# Mutating a nanobody against a TRAM domain-containing protein

The target is a TRAM domain-containing protein from a viral metagenome.

Target sequence: MKGDRIQVRAIRGKEGSIVSRLPDGKIVLFSKIDPLSANIKINDVVEGEIMYDTSKYIVLKPNTIISTTEPILLEGQLHLDADGSAFVNIEENSINEYRGAIEDGKKVRVEI

Starting nanobody, numbered sequentially along the chain: QVQLVESGGGSVQAGGSLRLSCAASGQTSGINLWGWFRQAPGKEREGVAALIYLLLMTYYADSVKGRFTVSLDNAKNTVYLQMNSLKPEDTALYYCAAAYMSDDPPLSPSAYDYWGQGTQVTVSA

Predicted complex (target, then binder):
Amino acid sequence: MKGDRIQVRAIRGKEGSIVSRLPDGKIVLFSKIDPLSANIKINDVVEGEIMYDTSKYIVLKPNTIISTTEPILLEGQLHLDADGSAFVNIEENSINEYRGAIEDGKKVRVEI
Amino acid sequence: QVQLVESGGGSVQAGGSLRLSCAASGQTSGINLWGWFRQAPGKEREGVAALIYLLLMTYYADSVKGRFTVSLDNAKNTVYLQMNSLKPEDTALYYCAAAYMSDDPPLSPSAYDYWGQGTQVTVSA
Repeated sequence: MKGDRIQVRAIRGKEGSIVSRLPDGKIVLFSKIDPLSANIKINDVVEGEIMYDTSKYIVLKPNTIISTTEPILLEGQLHLDADGSAFVNIEENSINEYRGAIEDGKKVRVEI
Repeated sequence: QVQLVESGGGSVQAGGSLRLSCAASGQTSGINLWGWFRQAPGKEREGVAALIYLLLMTYYADSVKGRFTVSLDNAKNTVYLQMNSLKPEDTALYYCAAAYMSDDPPLSPSAYDYWGQGTQVTVSA
């Protein structure tokens, strides 16, 4: 299993942790040295690579969040034009952390 | 094949501090578990502190919690043990240990495949 690429759904674990489980019930832990792991939310579908496979758990390196049910929070600069129009320049790093979950043309709501 | 070399041991008065280092060499890629153990004369080796790299999780014996801190510089393959507020009871030979993977608890000696020779820490009253 080490080196295998799998898709898992993120669920809530103990003490507010975010984990998953294989069909046989074995726990999947997301590697914390990978910064993408901080962006995984409950019910996200995550594609990743198995880094460690023990009898008790596996550690998954997330490659992509490919589906999410939580709002994706993007950061950027709000620009207001004199004619009453506005746009937000989204930071590239913010977009890249959700590769695969964001579609061109998607209708979004902006909170300030 | 992994070789572990501890350093930083020595003598200090109670209340003092020491920082131990453990440098790993050889096939160090993939080490996920790092541990510090100690053994006083006539006693069993006991787990002091441990770290699981991929999970950034740390573990401490109750007797050292709040006083000792384990950390890792993964680029240098070096684990550290910062020991503050030292007590005479901390006097022991301190061992570094490493493993790629284990089913055993991180503070158990059975979790580790590679061991250093140890460095002596002596804390005088």

All structures and binding changes here come from a model's predictions for each variant, not from measurements.

## Tryptophan in place of Gly30

What does tryptophan in place of Gly30, in the binder's CDR1 loop, do?

The variant scores below the starting design, which remains the running best. Glycine makes no consistent target contact, and with tryptophan the nanobody cannot be placed reliably. The contacts do not explain the loss.

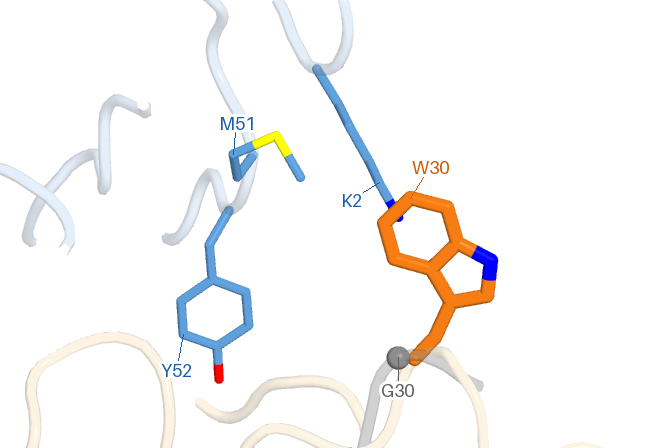
Tryptophan (orange) in place of the binder's Gly30 (gray), with target Lys2, Met51 and Tyr52 (blue). In every panel, a dashed line is a polar contact in that particular model; some don't hold up in repeat predictions, and the text doesn't count them.

## Asparagine in place of Met101, leucine in place of Ser102

How does the binder fare with asparagine in place of Met101 and leucine in place of Ser102, both in CDR3?

Predicted binding is far weaker, and the pair is dropped. Met101 rests against target Tyr52, while Ser102 grazes target Thr54. The variant's binding geometry is uncertain, and this step cannot separate the mutations' effects.

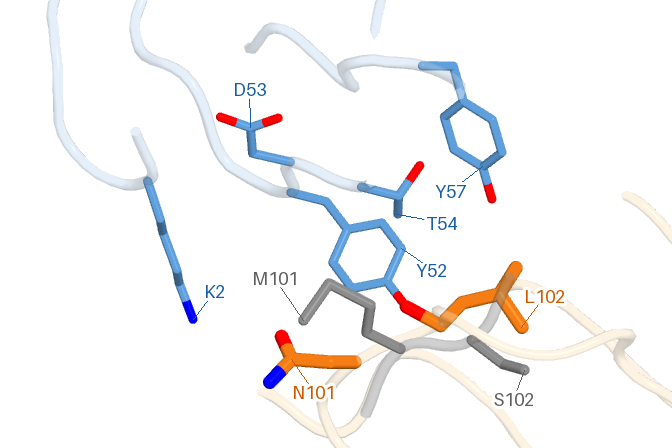
Asparagine and leucine at binder positions 101 and 102, with target Tyr52, Asp53 and Thr54.

## Isoleucine in place of Asn32

What follows from isoleucine in place of Asn32 in CDR1?

The mutation is predicted to be very damaging and is discarded. Asparagine lies against target Tyr52, whereas isoleucine yields no dependable complex. Branching so near the backbone may fit poorly here.

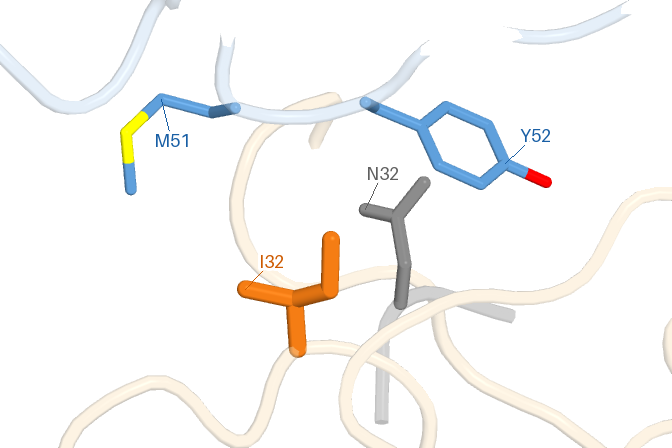
Isoleucine in place of the binder's Asn32, with target Met51 and Tyr52.

## Asparagine in place of Leu56

In CDR2, what is the effect of asparagine in place of Leu56?

It scores below the running best, so leucine stays. Leucine nestles against target Lys32 and Ile33; with asparagine, the nanobody's placement is unclear. A polar amide probably suits this hydrocarbon surface less well.

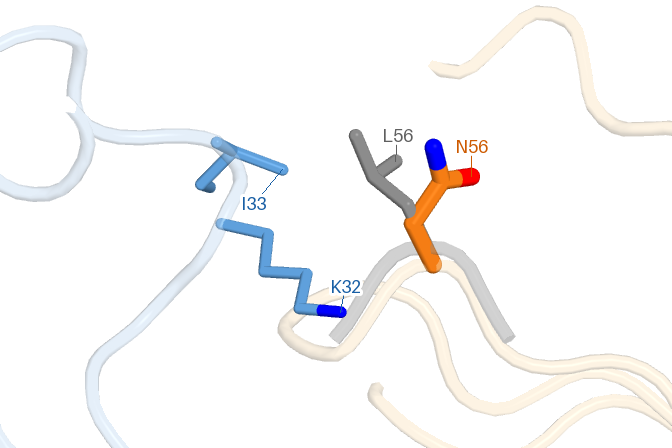
Asparagine in place of the binder's Leu56, with target Lys32 and Ile33.

## Lysine in place of Leu55, phenylalanine in place of Leu56

What if CDR2 carries lysine in place of Leu55 and phenylalanine in place of Leu56?

The pair is predicted to be very harmful and is set aside. Leu55 covers target Leu29 and Val59, and Leu56 meets target Lys32 and Ile33. The variant has no reliable arrangement, perhaps owing to added charge, bulk or both.

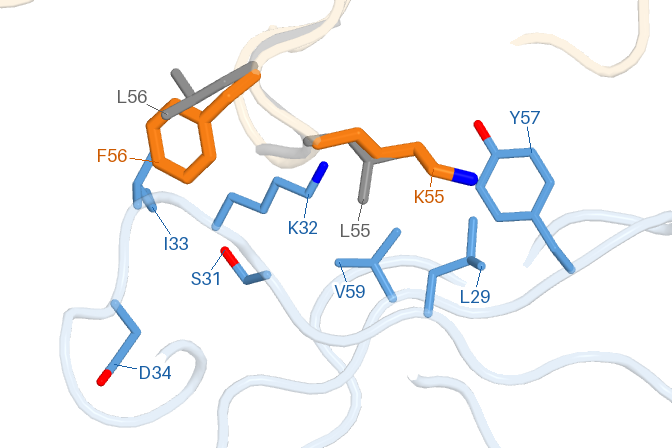
Lysine and phenylalanine at binder positions 55 and 56, overlaid on the earlier pose, with target Leu29, Lys32, Ile33 and Val59.

## Alanine in place of Leu54, lysine in place of Asp103

How do alanine in place of Leu54 in CDR2 and lysine in place of Asp103 in CDR3 compare?

The variant scores far below the running best, and neither mutation is kept. Leu54 touches target Ile33 and Val59, and its backbone hydrogen-bonds to target Ser31 and Lys32. Asp103 meets target Thr54 and hydrogen-bonds to target Ser55 and Lys56. The new complex is too uncertain to show which change matters.

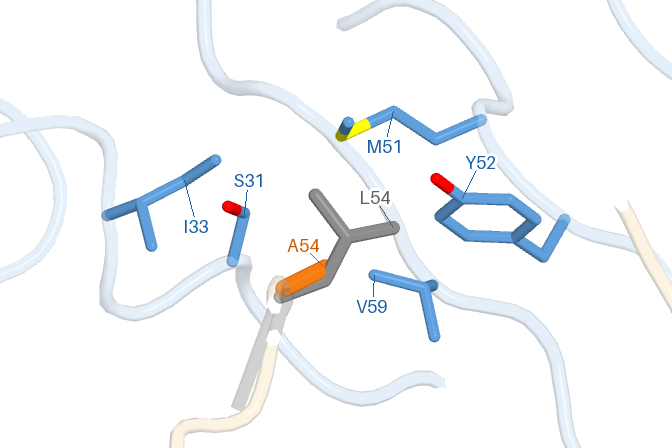
Alanine in place of the binder's Leu54, with target Ser31, Ile33 and Val59.

## Leucine in place of Ile52, serine in place of Ala111

What happens with leucine in place of Ile52 in CDR2 and serine in place of Ala111 in CDR3?

Predicted binding is stronger, making this the running best. Ile52 only brushes target Tyr57, while leucine settles against target Tyr52. Binder position 111 has no consistent contact before or after. Leucine therefore seems the likelier contributor, though neither mutation is tested alone.

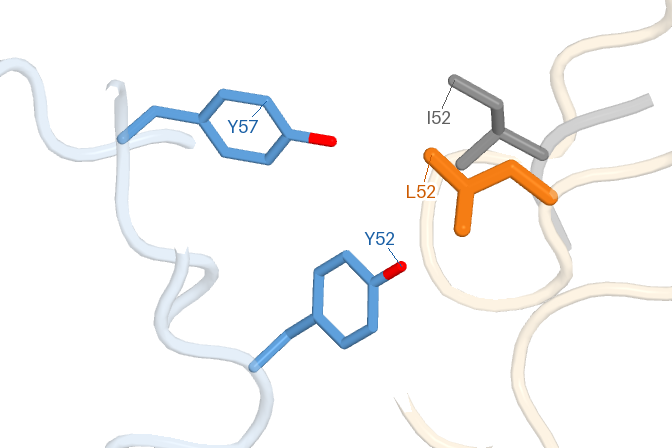
Leucine in place of the binder's Ile52, with target Tyr52 and Tyr57.

## Isoleucine in place of Leu54

What does isoleucine in place of the binder's Leu54 change?

It is predicted to be harmless but brings no clear gain, so leucine stays. Both isomers contact target Ile33, Met51, Tyr52 and Val59 and hydrogen-bond, backbone to backbone, with target Lys32. A hydrogen bond to target Ser31 gives way to packing. Similar size and hydrophobicity probably explain the tie.

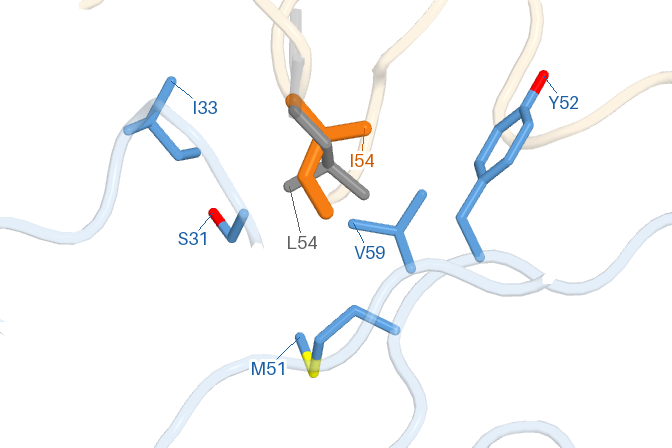
Isoleucine in place of the binder's Leu54, with target Ser31, Ile33, Met51, Tyr52 and Val59.

## Phenylalanine in place of Leu55

How does the binder respond to phenylalanine in place of Leu55?

Predicted binding becomes much weaker, and leucine is retained. Its fit against target Leu29 and Val59 gives way to an uncertain complex. Both side chains are hydrophobic, suggesting that size or shape matters here.

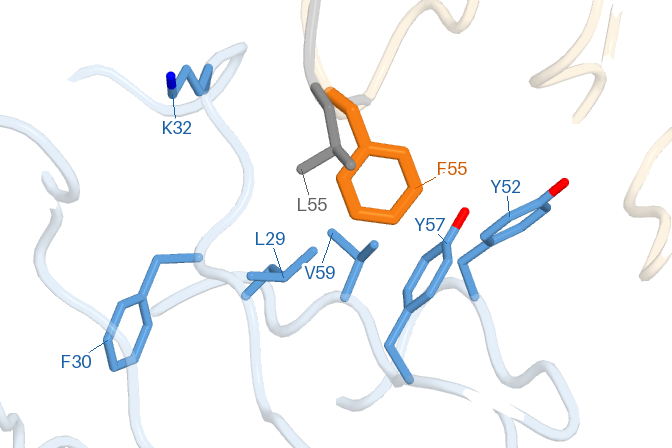
Phenylalanine in place of the binder's Leu55, overlaid on the earlier pose, with target Leu29 and Val59.

## Phenylalanine in place of Tyr53, leucine in place of Tyr100

What comes of phenylalanine in place of Tyr53 in CDR2 and leucine in place of Tyr100 in CDR3?

Together they are predicted to be harmful and are dropped. Binder position 53 still leans on target Ile33 without its hydroxyl, and position 100 still just reaches target Tyr52. These unchanged contacts leave the decline unexplained.

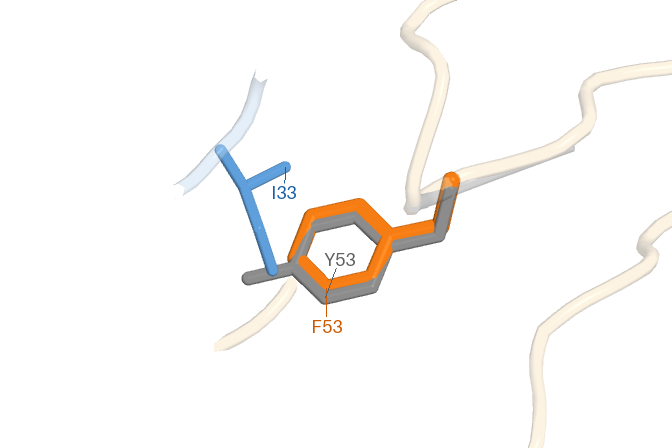
Phenylalanine in place of the binder's Tyr53, with target Ile33.

## Asparagine in place of Met101

What does asparagine in place of the binder's Met101 do alone?

It scores far above the running best and is carried forward. Methionine lies against target Tyr52 and Asp53. Asparagine contacts target Tyr52 and Lys2 and hydrogen-bonds to the backbone of target Asp53. The binder's Asn32 also gains a hydrogen bond to the backbone of target Met51.

A short amide seems well matched to this stretch of target backbone. That casts suspicion on leucine at binder position 102 in the earlier pair, although the surrounding design has since changed.

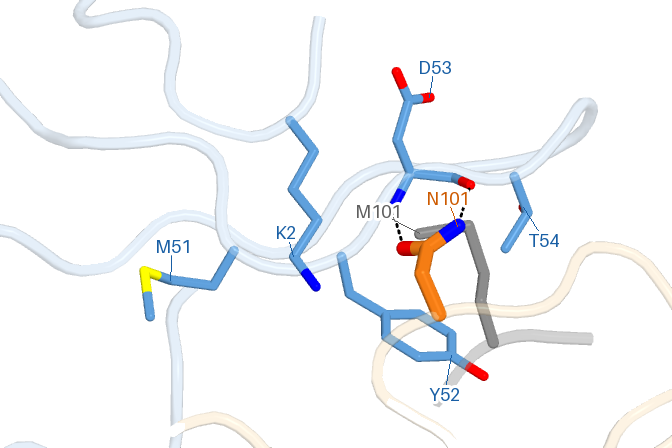
Asparagine in place of the binder's Met101, with target Lys2, Met51, Tyr52 and Asp53.

## Tryptophan in place of Leu54

Where does tryptophan in place of Leu54 leave the binder?

The mutation is predicted to be highly damaging and is not kept. Leucine sits among target Ile33, Met51, Tyr52 and Val59, but tryptophan gives no trustworthy placement. Its double ring is probably too large for that space.

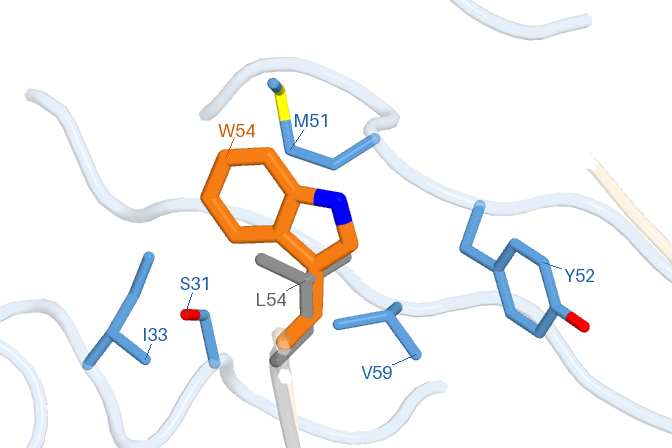
Tryptophan in place of the binder's Leu54, with target Ile33, Met51, Tyr52 and Val59.

## Tryptophan in place of Asn32, serine in place of Tyr100

What if the binder takes tryptophan in place of Asn32 and serine in place of Tyr100?

This step is predicted to be advantageous and becomes the running best. Tryptophan gives up asparagine's hydrogen bond to target Met51 but spreads across target Ile33, Met51 and Tyr52. Serine preserves the hydrogen bond from the binder's backbone to target Lys2. Broader nonpolar contact may explain the gain, but either mutation could contribute.

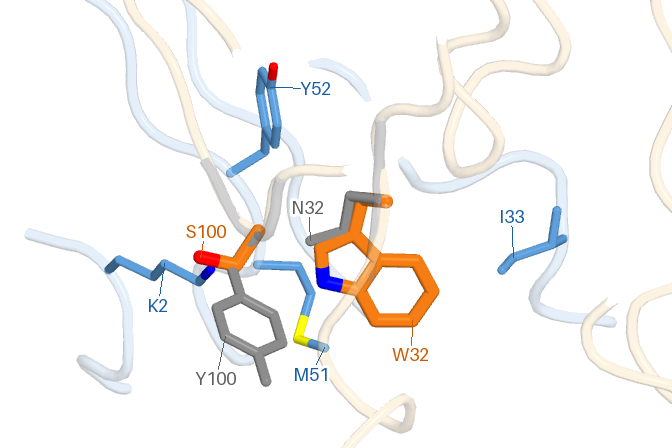
Tryptophan and serine at binder positions 32 and 100, with target Lys2, Ile33, Met51 and Tyr52.

## Threonine in place of Ser100

How does threonine in place of the binder's Ser100 fare?

It scores far below the running best, so serine stays. The backbone hydrogen bond to target Lys2 fades to a glancing contact. The binder's Trp32 also loses target Ile33, and its Asn101 loses target Lys2 and Tyr52. The extra methyl group may shift the loop.

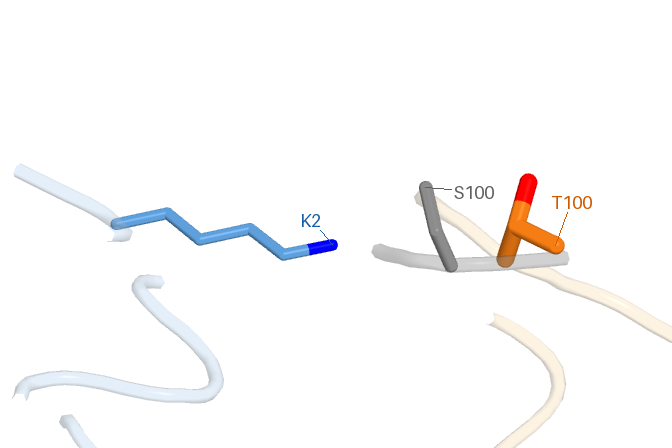
Threonine in place of the binder's Ser100, with target Lys2.

## Tyrosine in place of Leu54

What is the effect of tyrosine in place of the binder's Leu54?

Predicted binding is far weaker, and the mutation is discarded. Tyrosine keeps the backbone bond to target Lys32 and contacts with target Ile33, Met51 and Tyr52, but loses Val59. The binder's Ser100 and Asn101 also part from target Lys2, suggesting that the larger ring displaces the nanobody.

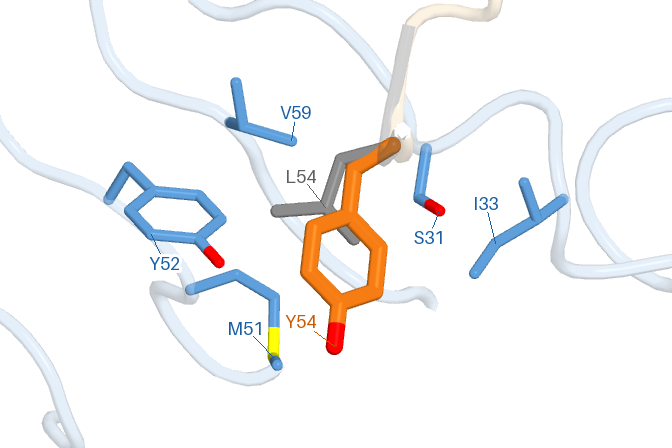
Tyrosine in place of the binder's Leu54, with target Ile33, Met51, Tyr52 and Val59.

## Alanine in place of Trp32, tyrosine in place of Ser102

What do alanine in place of Trp32 and tyrosine in place of Ser102 do to the binder?

The pair is predicted to be very harmful and is dropped. Trp32 spans target Ile33, Met51 and Tyr52, and the backbone of Ser102 hydrogen-bonds to target Tyr52. The variant's position is unresolved; lost packing, crowding in CDR3 or both could be responsible.

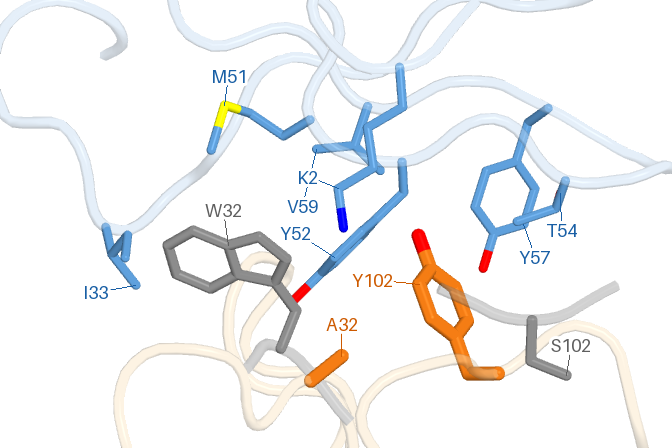
Alanine and tyrosine at binder positions 32 and 102, with target Ile33, Met51 and Tyr52.

## What the predictions favor

The best design carries forward Trp32, Leu52, Ser100, Asn101 and Ser111. Its interface is modelled confidently, and its predicted binding is far stronger than the starting design's.

Final sequence: QVQLVESGGGSVQAGGSLRLSCAASGQTSGIWLWGWFRQAPGKEREGVAALLYLLLMTYYADSVKGRFTVSLDNAKNTVYLQMNSLKPEDTALYYCAAASNSDDPPLSPSSYDYWGQGTQVTVSA

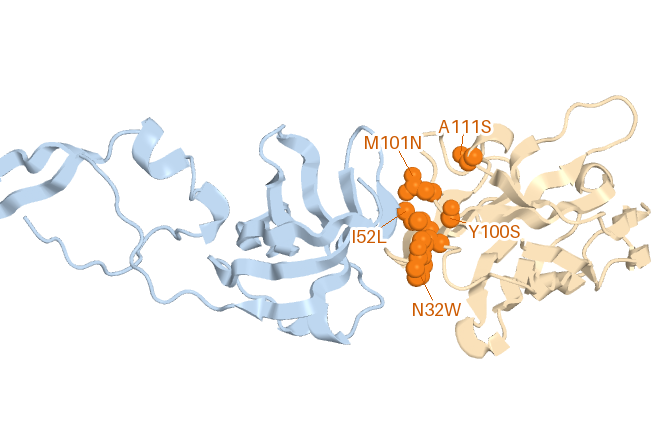
The final complex, with the target pale blue, the binder pale orange and side chains that differ from the start as orange spheres.

In CDR2, the predictions favor medium-sized aliphatic side chains: leucine or isoleucine at 54 among target Ile33, Met51, Tyr52 and Val59, leucine at 55 against target Leu29 and Val59, and leucine at 56 beside target Lys32 and Ile33. The binder's Trp32, Leu52 and Tyr53 extend this packing, though their separate contributions are untested.

In CDR3, they favor small polar residues, most clearly Ser100 and Asn101. With the binder's Ser102 and Asp103, these hydrogen-bond to target Lys2, Tyr52, Asp53 and Ser55, often through backbone atoms.

They argue against aromatic rings at binder positions 54 and 55, asparagine at 56, isoleucine at 32, threonine at 100 and tryptophan at 30. Bulk at 102 also looks risky, although that evidence comes only from paired mutations.